# Designing a minibinder for a BLUF domain protein

The target is a BLUF domain-containing protein from Comamonadaceae; BLUF domains use a flavin to sense blue light.

Target sequence: MSSPALECFFYHSVLADGQDAGCVSDIIRTARRFNAEHDITGVLVFDGEHFCQYLEGPAGPLGQLIGRLMMDPRHQGFMPLIHQPLQSPRRYAGWSMAFALLDDSAVLAPLLERDADTALGYLEEIQCKLDMA

Starting binder, 80 residues: SNNGSALFAFKSDDISDAAILIETKILFGMKELRRVKEEDPEKVEEVKAELRYLLDALRKVQDDPDINATVDRNFERVEQ

The predicted pose of the binder on its target:
């Protein structure tokens, strides 16, 4: 019997006008619950304005989550960069959602200007620097 | 450590919902502190006071070594 096909998805977006800390914490909390329930793992980075998220998991539930993200009014400027079969072991195995909160927009700015070919590499670079502490 | 741009970074799901809320409030407060230092210096102490309150609250809500270390680093950031 075959295992479910795994995919990965990477996007960035901007917090919608009028949304506050409660909104952001709710986004994180609900994403963690959905991800844990559906064997989705990943990381979310937020710098006070921009979201950047990498997700990996079974294609069906991941597709459902992507649809919810596209229609979620709490953010805008939804820009998917990567959506493809997962071709290597999970990057975030064991974490329904790792997350980082940044107070400096300079960290995400290069990512927001990168194309799909280099975006994931830069995300890994950011994550590595954050783990050095 | 060289972690000056990150307020909070976690690789696990062990942080509580309440702590996540307080951390996001601290993020917004830190960005506000940076703004008022440049644009509205008379409000700096008010913003610092709120941040100290939030950092103390974070430690009380989830008292563990990783949270406490992060709280200590951010107290230093607030006073800079």
């Amino acid at each position: 019997m075959s295992s479910p096909a795994l995919e990965c998805f990477f996007y960035h977006s901007v917090l919608a006008d009028g949304q506050d800390a409660g909104c952001v914490s709710d986004i994180i909390r609900t994403a963690r619950r959905f991800n844990a329930e559906h064997d989705i793992t990943g990381v979310l980075v937020f710098d006070g304005e921009h979201f950047c998220q990498y997700l990996e998991g079974p294609a069906g539930p991941l597709g459902q989550l992507i649809g919810r993200l596209m229609m979620d009014p709490r953010h805008q400027g939804f820009m998917p960069l990567i959506h493809q079969p997962l071709q290597s072991p999970r990057r975030y195995a064991g974490w329904s959602m790792a997350f980082a909160l940044l107070d400096d927009s300079a960290v995400l700015a290069p990512l927001l200007e990168r194309d799909a070919d280099t975006a994931l590499g830069y995300l890994e670079e950011i994550q590595c620097k954050l783990d050095m502490a | 450590s060289n972690n000056g741009s990150a307020l909070f970074a976690f690789k696990s799901d062990d942080i509580s919902d309440a702590a996540i809320l307080i951390e996001t409030k601290i993020l917004f407060g830190m960005k506000e502190l940076r703004r008022v230092k440049e644009e509205d210096p008379e409000k700096v102490e008010e913003v610092k006071a709120e941040l100290r309150y939030l950092l103390d609250a974070l430690r009380k809500v989830q008292d563990d070594p990783d949270i406490n270390a992060t709280v200590d680093r951010n107290f230093e950031r607030v006073e800079q």

The site includes a target strand spanning A98 to L102, a helix running through A21 to R33, and nearby loops. The binder meets it mainly with its first strand, its first helix and the loop between them. All structures and outcomes here are model predictions, and experiments might show something different. Each candidate is built from the current lead, initially the starting binder, and compared with it.

## 1. F28→M

Problem: Binder F28, in the first helix, rests against target L15, D20, A21, V24 and F46. Can methionine take its place?

Solution: Predicted affinity decreases. M28 keeps only the contact with target F46, suggesting that a slender chain cannot cover this largely nonpolar patch as a ring does.

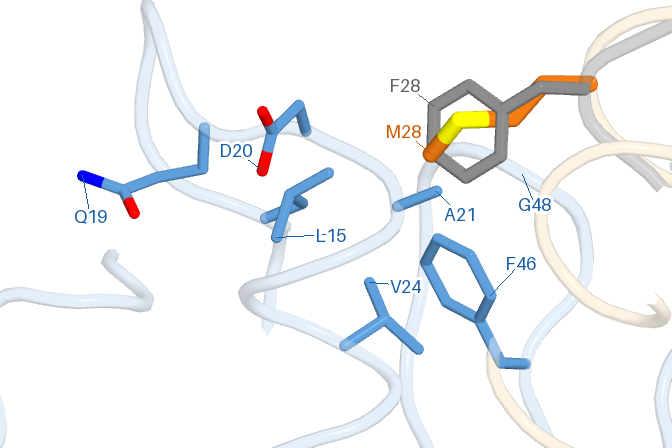
F28→M near target A21, V24 and F46, with the old side chain gray, the new one orange and target residues blue. These views use one predicted model apiece and draw its polar contacts as dashes; the discussion ignores those that don't recur across predictions.

## 2. F10→L

Problem: Binder F10, in the strand, forms a backbone hydrogen bond with target F99 and leans against it. What does leucine do?

Solution: The prediction is essentially unchanged. L10 keeps both interactions, so the ring seems dispensable.

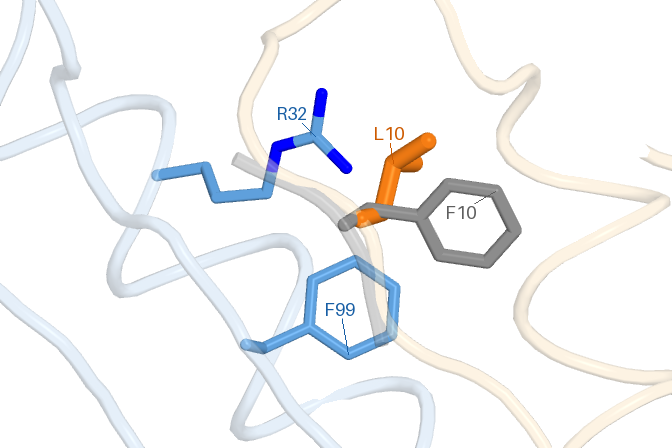
F10→L beside target R32 and F99.

## 3. S5→A

Problem: Binder S5, in the opening loop, only grazes target L102, D103 and V107. Does removing its hydroxyl matter?

Solution: The candidate ranks about level. A5 brushes the same residues and target K129, probably too lightly to count.

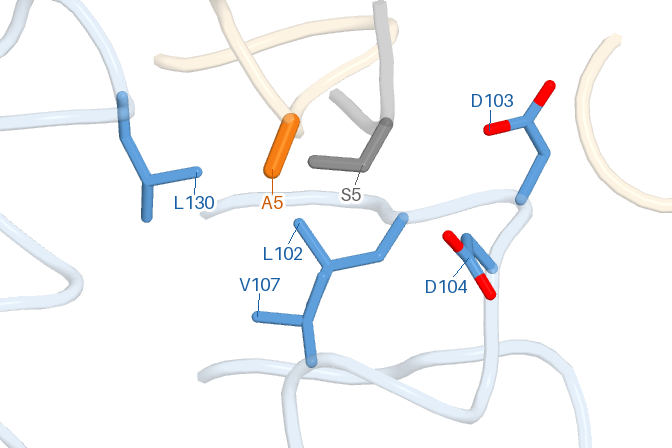
S5→A near target L102, D103 and V107.

## 4. L27→H

Problem: Binder L27, in the first helix, nestles among target F46, D47, G48, L101 and D103. How does histidine fare?

Solution: The predicted effect is strongly negative. The complex cannot be modelled reliably, so the new contacts are unknown. A rigid, polar ring may be a poor fit beside target F46 and L101.

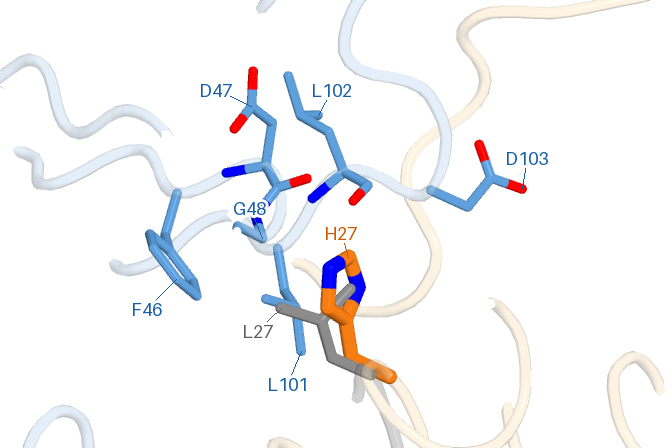
L27→H among target F46, D47, G48 and L101.

## 5. F28→K

Problem: The patch under binder F28 includes the acidic target D20 alongside A21, V24 and F46. What happens with lysine?

Solution: Predicted affinity decreases sharply. K28 forms a salt bridge with target D20 but gives up the ring's packing. Binder L21 gains target G22, while binder F10, K25 and K31 lose side-chain contacts. The charge pair apparently cannot make up for the lost nonpolar cover.

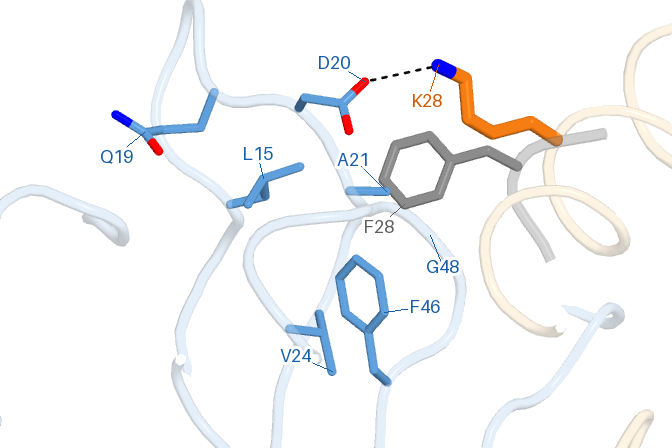
F28→K near target D20, V24 and F46.

## 6. K11→S

Problem: Binder K11, just past the strand, touches target W95 and hydrogen-bonds to it through the backbone. What if it shrinks to serine?

Solution: The predicted effect is neutral. S11 loses the hydrogen bond but still touches target W95, so a long side chain appears optional.

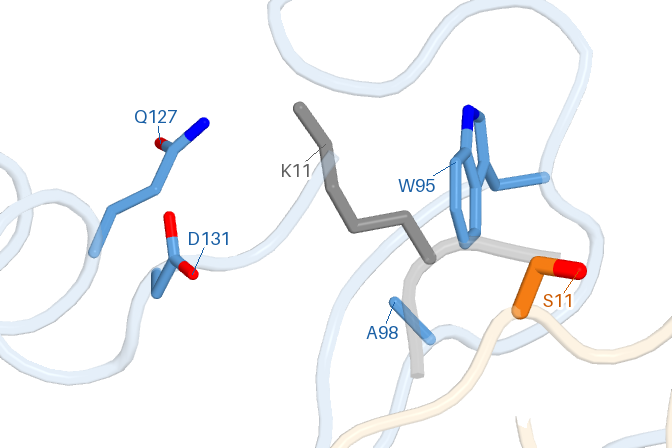
K11→S near target W95 and D131.

## 7. L21→N

Problem: Binder L21, in the first helix, lies against target S25. How does polar asparagine compare?

Solution: The two come out about even in the prediction. N21 hydrogen-bonds to target S25 and R29, plausibly a fair trade for leucine's packing.

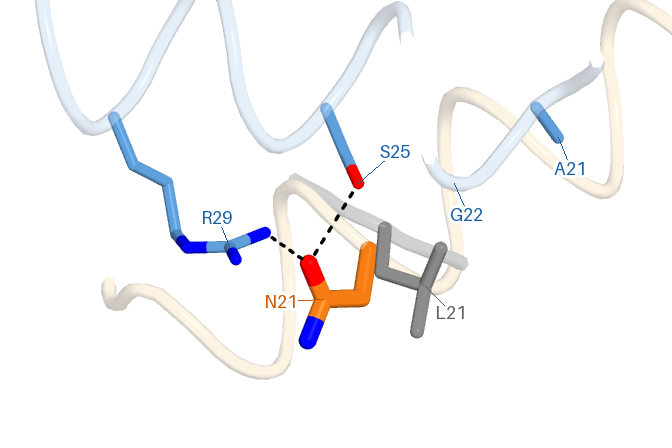
L21→N beside target S25 and R29.

## 8. N3→T

Problem: Binder N3, near the chain's start, has no lasting contact with the target. Does threonine change anything?

Solution: Predicted affinity holds steady. T3 reaches target D104, but a contact from a probably flexible end seems worth little.

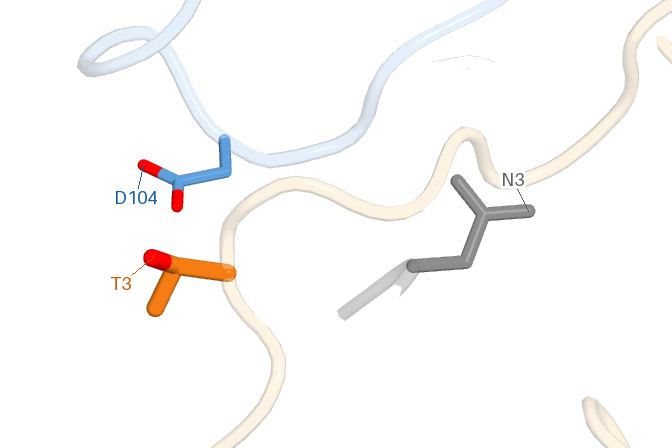
N3→T near target D104, with the old binder laid onto the new pose.

## 9. F10→V

Problem: Binder F10 pairs with target F99 through the backbone and also packs against it. What about the smaller valine?

Solution: Predicted affinity increases, and this becomes the current lead. V10 keeps the same contacts, and binder D13 gains a backbone hydrogen bond to target R32. Since leucine makes no difference, valine's branching near the backbone, which favors strands, may be what helps.

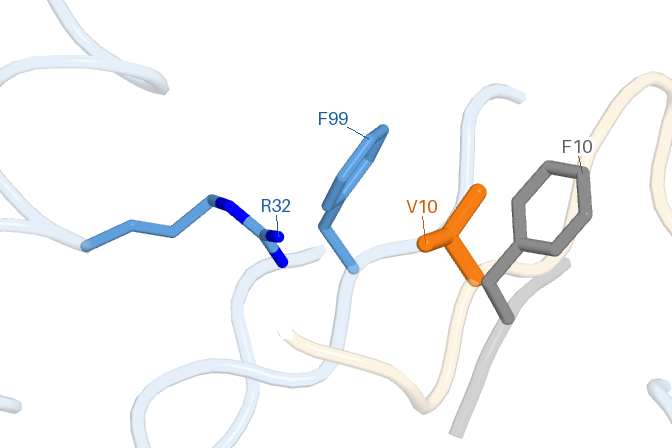
F10→V beside target R32 and F99.

## 10. D13→R/I15→F/E23→Y

Problem: In the binder's connecting loop, D13 hydrogen-bonds to target R32 and S96, and I15 touches target F99. Binder E23, in the helix, skims target F99 and L101. What do arginine, phenylalanine and tyrosine do together?

Solution: The candidate ranks far worse, and its pose shifts. R13 turns to target G94 and W95, F15 makes a backbone hydrogen bond to target R32, and Y23 meets target L101. Binder L7 loses its strand pairing with target L101, and binder K11 loses target D131 and M132. The added bulk may displace the strand, though no single replacement can be blamed.

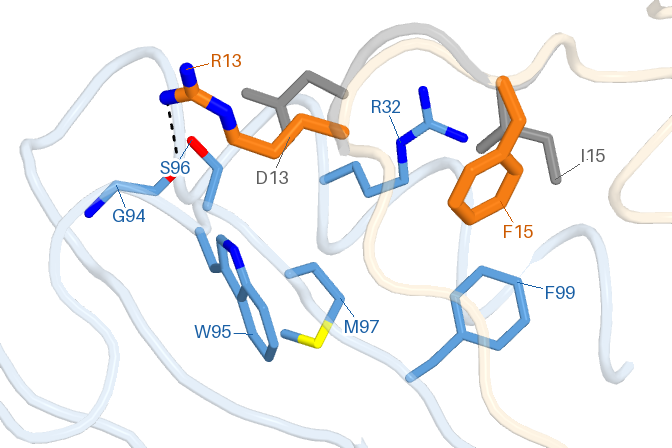
D13→R/I15→F near target R32, W95, S96 and F99.

## 11. D13→N

Problem: Binder D13 hydrogen-bonds to target S96 and, through the backbone, to target R32. Does its charge matter?

Solution: Predicted affinity scarcely moves. N13 keeps the bond to target R32 and bonds to the backbone of target G94 and S96, while binder D17 gains a salt bridge with target R29. A short polar side chain seems sufficient.

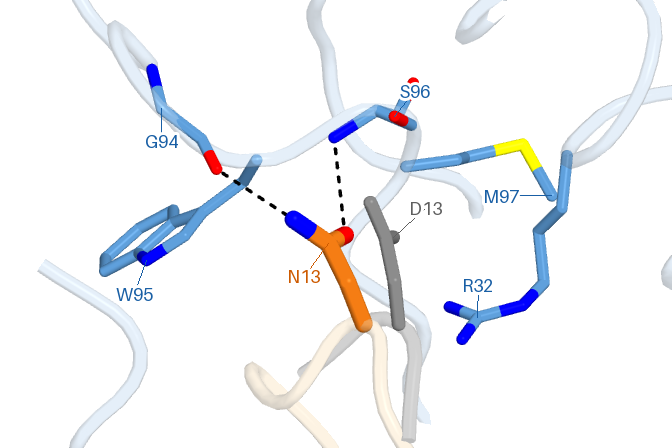
D13→N near target R32, G94 and S96.

## 12. E23→M

Problem: Binder E23 makes only glancing contact with target F99 and L101. How does methionine behave there?

Solution: The replacement is expected to enhance affinity and joins V10 in the current lead. M23 settles against target F99. A flexible nonpolar chain likely suits that ring better than a carboxylate does.

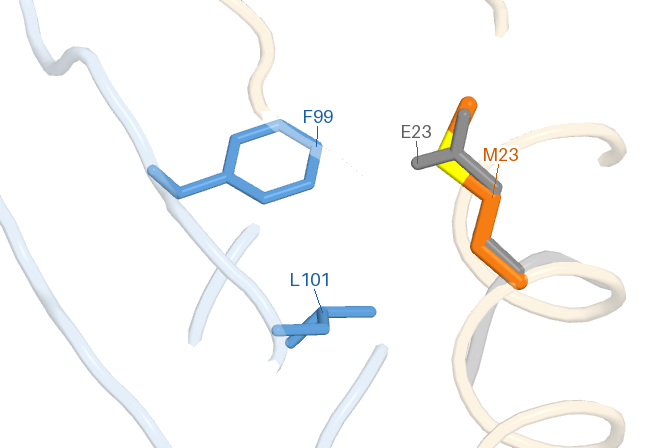
E23→M beside target F99 and L101.

## 13. E42→S

Problem: Binder E42, in the second helix, makes no steady contact with the target. What follows from serine?

Solution: The ranking stays about the same. S42 also remains clear of the target. Binder I20 and F28 pick up target R29 and L15 respectively, without evident benefit.

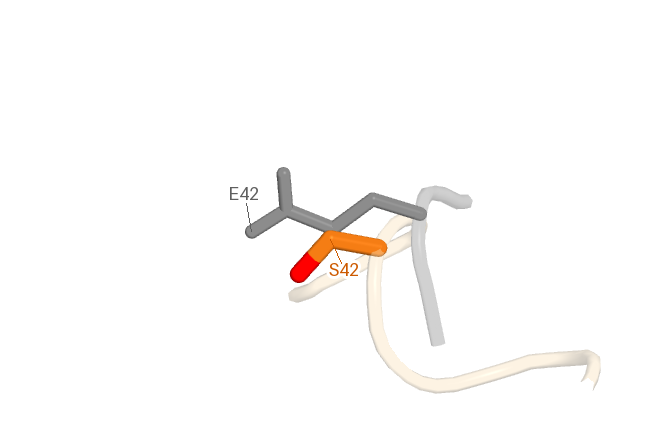
E42→S, with no target residue close enough to be drawn.

## 14. D17→W/I20→Y/F28→K

Problem: In the binder's first helix, D17 forms salt bridges with target R29 and R33, I20 touches target S25, I28, R32 and F99, and F28 covers target A21, V24 and F46. How do tryptophan, tyrosine and lysine fare?

Solution: The candidate comes out far behind in the prediction. W17 trades the salt bridges for target S25, Y20 hydrogen-bonds to target R32, and K28 pairs with target D20. Binder V10 and M23 no longer pack against target F99. F28→K is very costly alone in candidate 5 and may explain much of this, leaving the other replacements' effects uncertain.

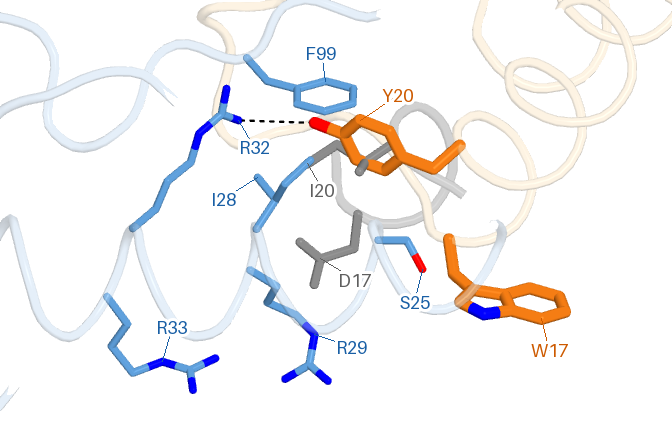
D17→W/I20→Y near target S25, R29, R32 and F99.

## 15. N3→Y

Problem: Binder N3 has no stable partner on the target. What does a large tyrosine do?

Solution: There is no clear predicted effect. Y3 touches target K129 and binder I20 gains target R29, while binder K11 loses a hydrogen bond to target D131. As with threonine, a contact here seems to add little.

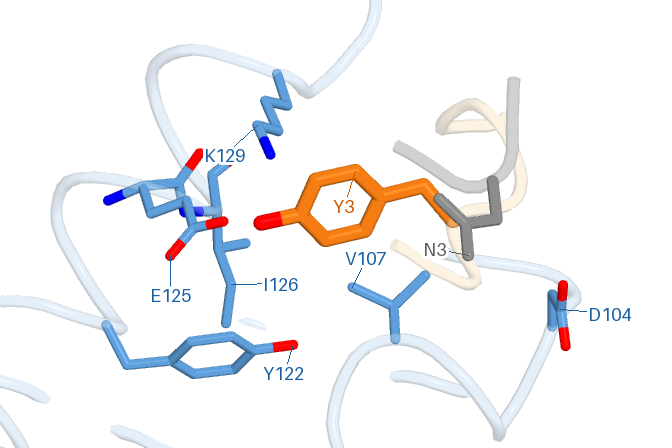
N3→Y near target D104, I126 and K129.

## 16. F8→Y

Problem: Binder F8, in the strand, pairs with the backbone of target L101 and lies against that residue. What does an added hydroxyl do?

Solution: It is expected to reduce affinity. Y8 keeps both interactions, while binder K11 swaps its hydrogen bond to target D131 for contact with target A133. The contacts do not clearly explain the decline; the hydroxyl may sit poorly in nonpolar surroundings.

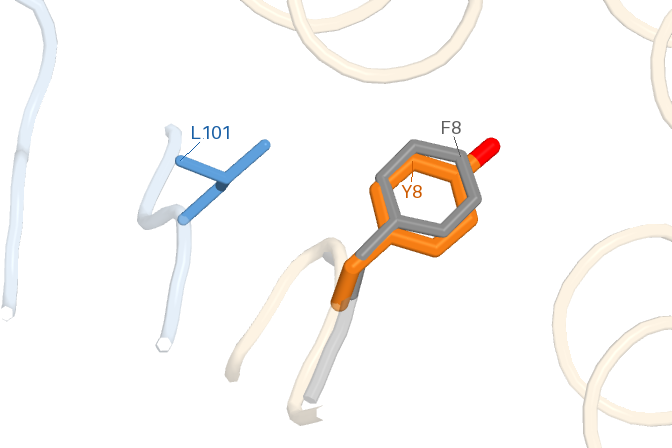
F8→Y beside target L101.

## 17. T24→V/R34→Y/K48→R

Problem: In the binder's first helix, T24 touches target A21, V24 and S25 and hydrogen-bonds to the backbone of that A21, while R34 forms a salt bridge and hydrogen bond with target D103. Binder K48, in the second helix, has no steady partner. What do valine, tyrosine and arginine bring?

Solution: The predicted effect is positive, and all three enter the current lead. Binder V24 keeps threonine's packing without the hydrogen bond, Y34 lies against target D103 and hydrogen-bonds to it, and R48 stays off the interface. Binder L7, L21 and F28 gain contacts, while binder K31 loses target G48. Valine may better match target A21 and V24, but the credit cannot be divided.

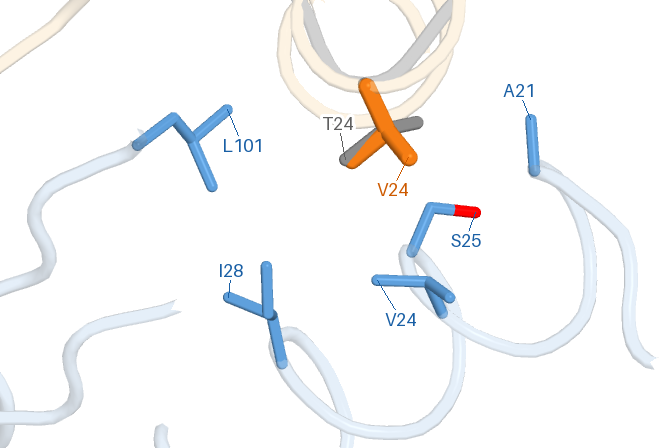
T24→V near target A21, V24 and S25.

## 18. D13→Q/I20→V/M23→L

Problem: Binder D13 engages target R32 and S96, binder I20 touches target S25, I28, R29 and F99, and binder M23 rests against target F99. How do glutamine, valine and leucine compare?

Solution: The candidate ranks worse. Q13 bonds instead to the backbone of target G94, V20 loses target R29, and L23 leaves target F99, merely brushing target L101. Binder D17 switches its salt bridge from target R29 to R32. Shorter reach at binder positions 20 and 23 may loosen the fit, although no replacement is isolated.

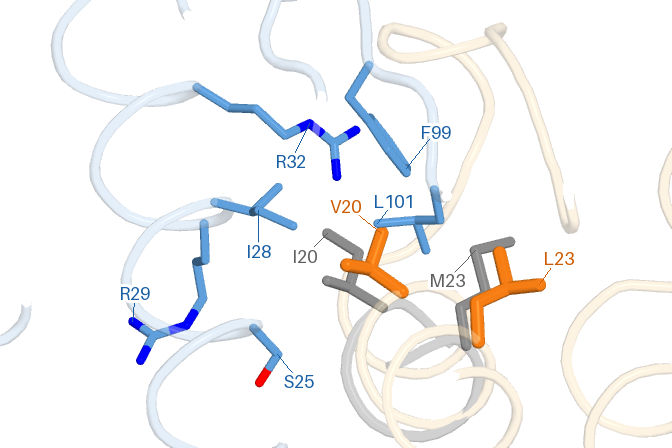
I20→V/M23→L near target I28, R29, F99 and L101.

## What this target wants from a binder

Candidate 17 is the best overall, carrying F10→V/E23→M/T24→V/R34→Y/K48→R. It ranks far better than the starting binder, and its interface is predicted with confidence.

Final sequence: SNNGSALFAVKSDDISDAAILIMVKILFGMKELYRVKEEDPEKVEEVRAELRYLLDALRKVQDDPDINATVDRNFERVEQ

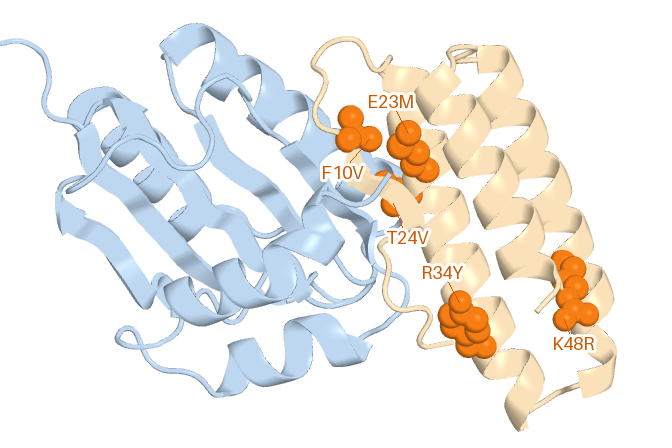
The final complex, with the target pale blue, the binder pale orange and side chains that differ from the start as orange spheres.

The predictions favor a binder strand whose positions 7, 8 and 10 pair with the backbone of target L101 and F99, with phenylalanine at 8 and valine at 10. Beside it, they favor a nonpolar helix face: binder I20 and M23 against target F99, binder L27 between target F46 and L101, and binder F28 over target A21, V24 and F46. Binder V24 and Y34 are supported only as part of a group.

Polar contacts surround this core. Aspartate or asparagine serves at binder position 13 near target R32 and S96, and binder D17 faces target R29. Binder positions 3, 5, 11, 21 and 42 tolerate the replacements tried.

The predictions argue against histidine at binder position 27, methionine or lysine at 28, tyrosine at 8, and enlarging 13, 15 and 23 together. Here a new salt bridge appears to be a poor exchange for well-fitted nonpolar packing.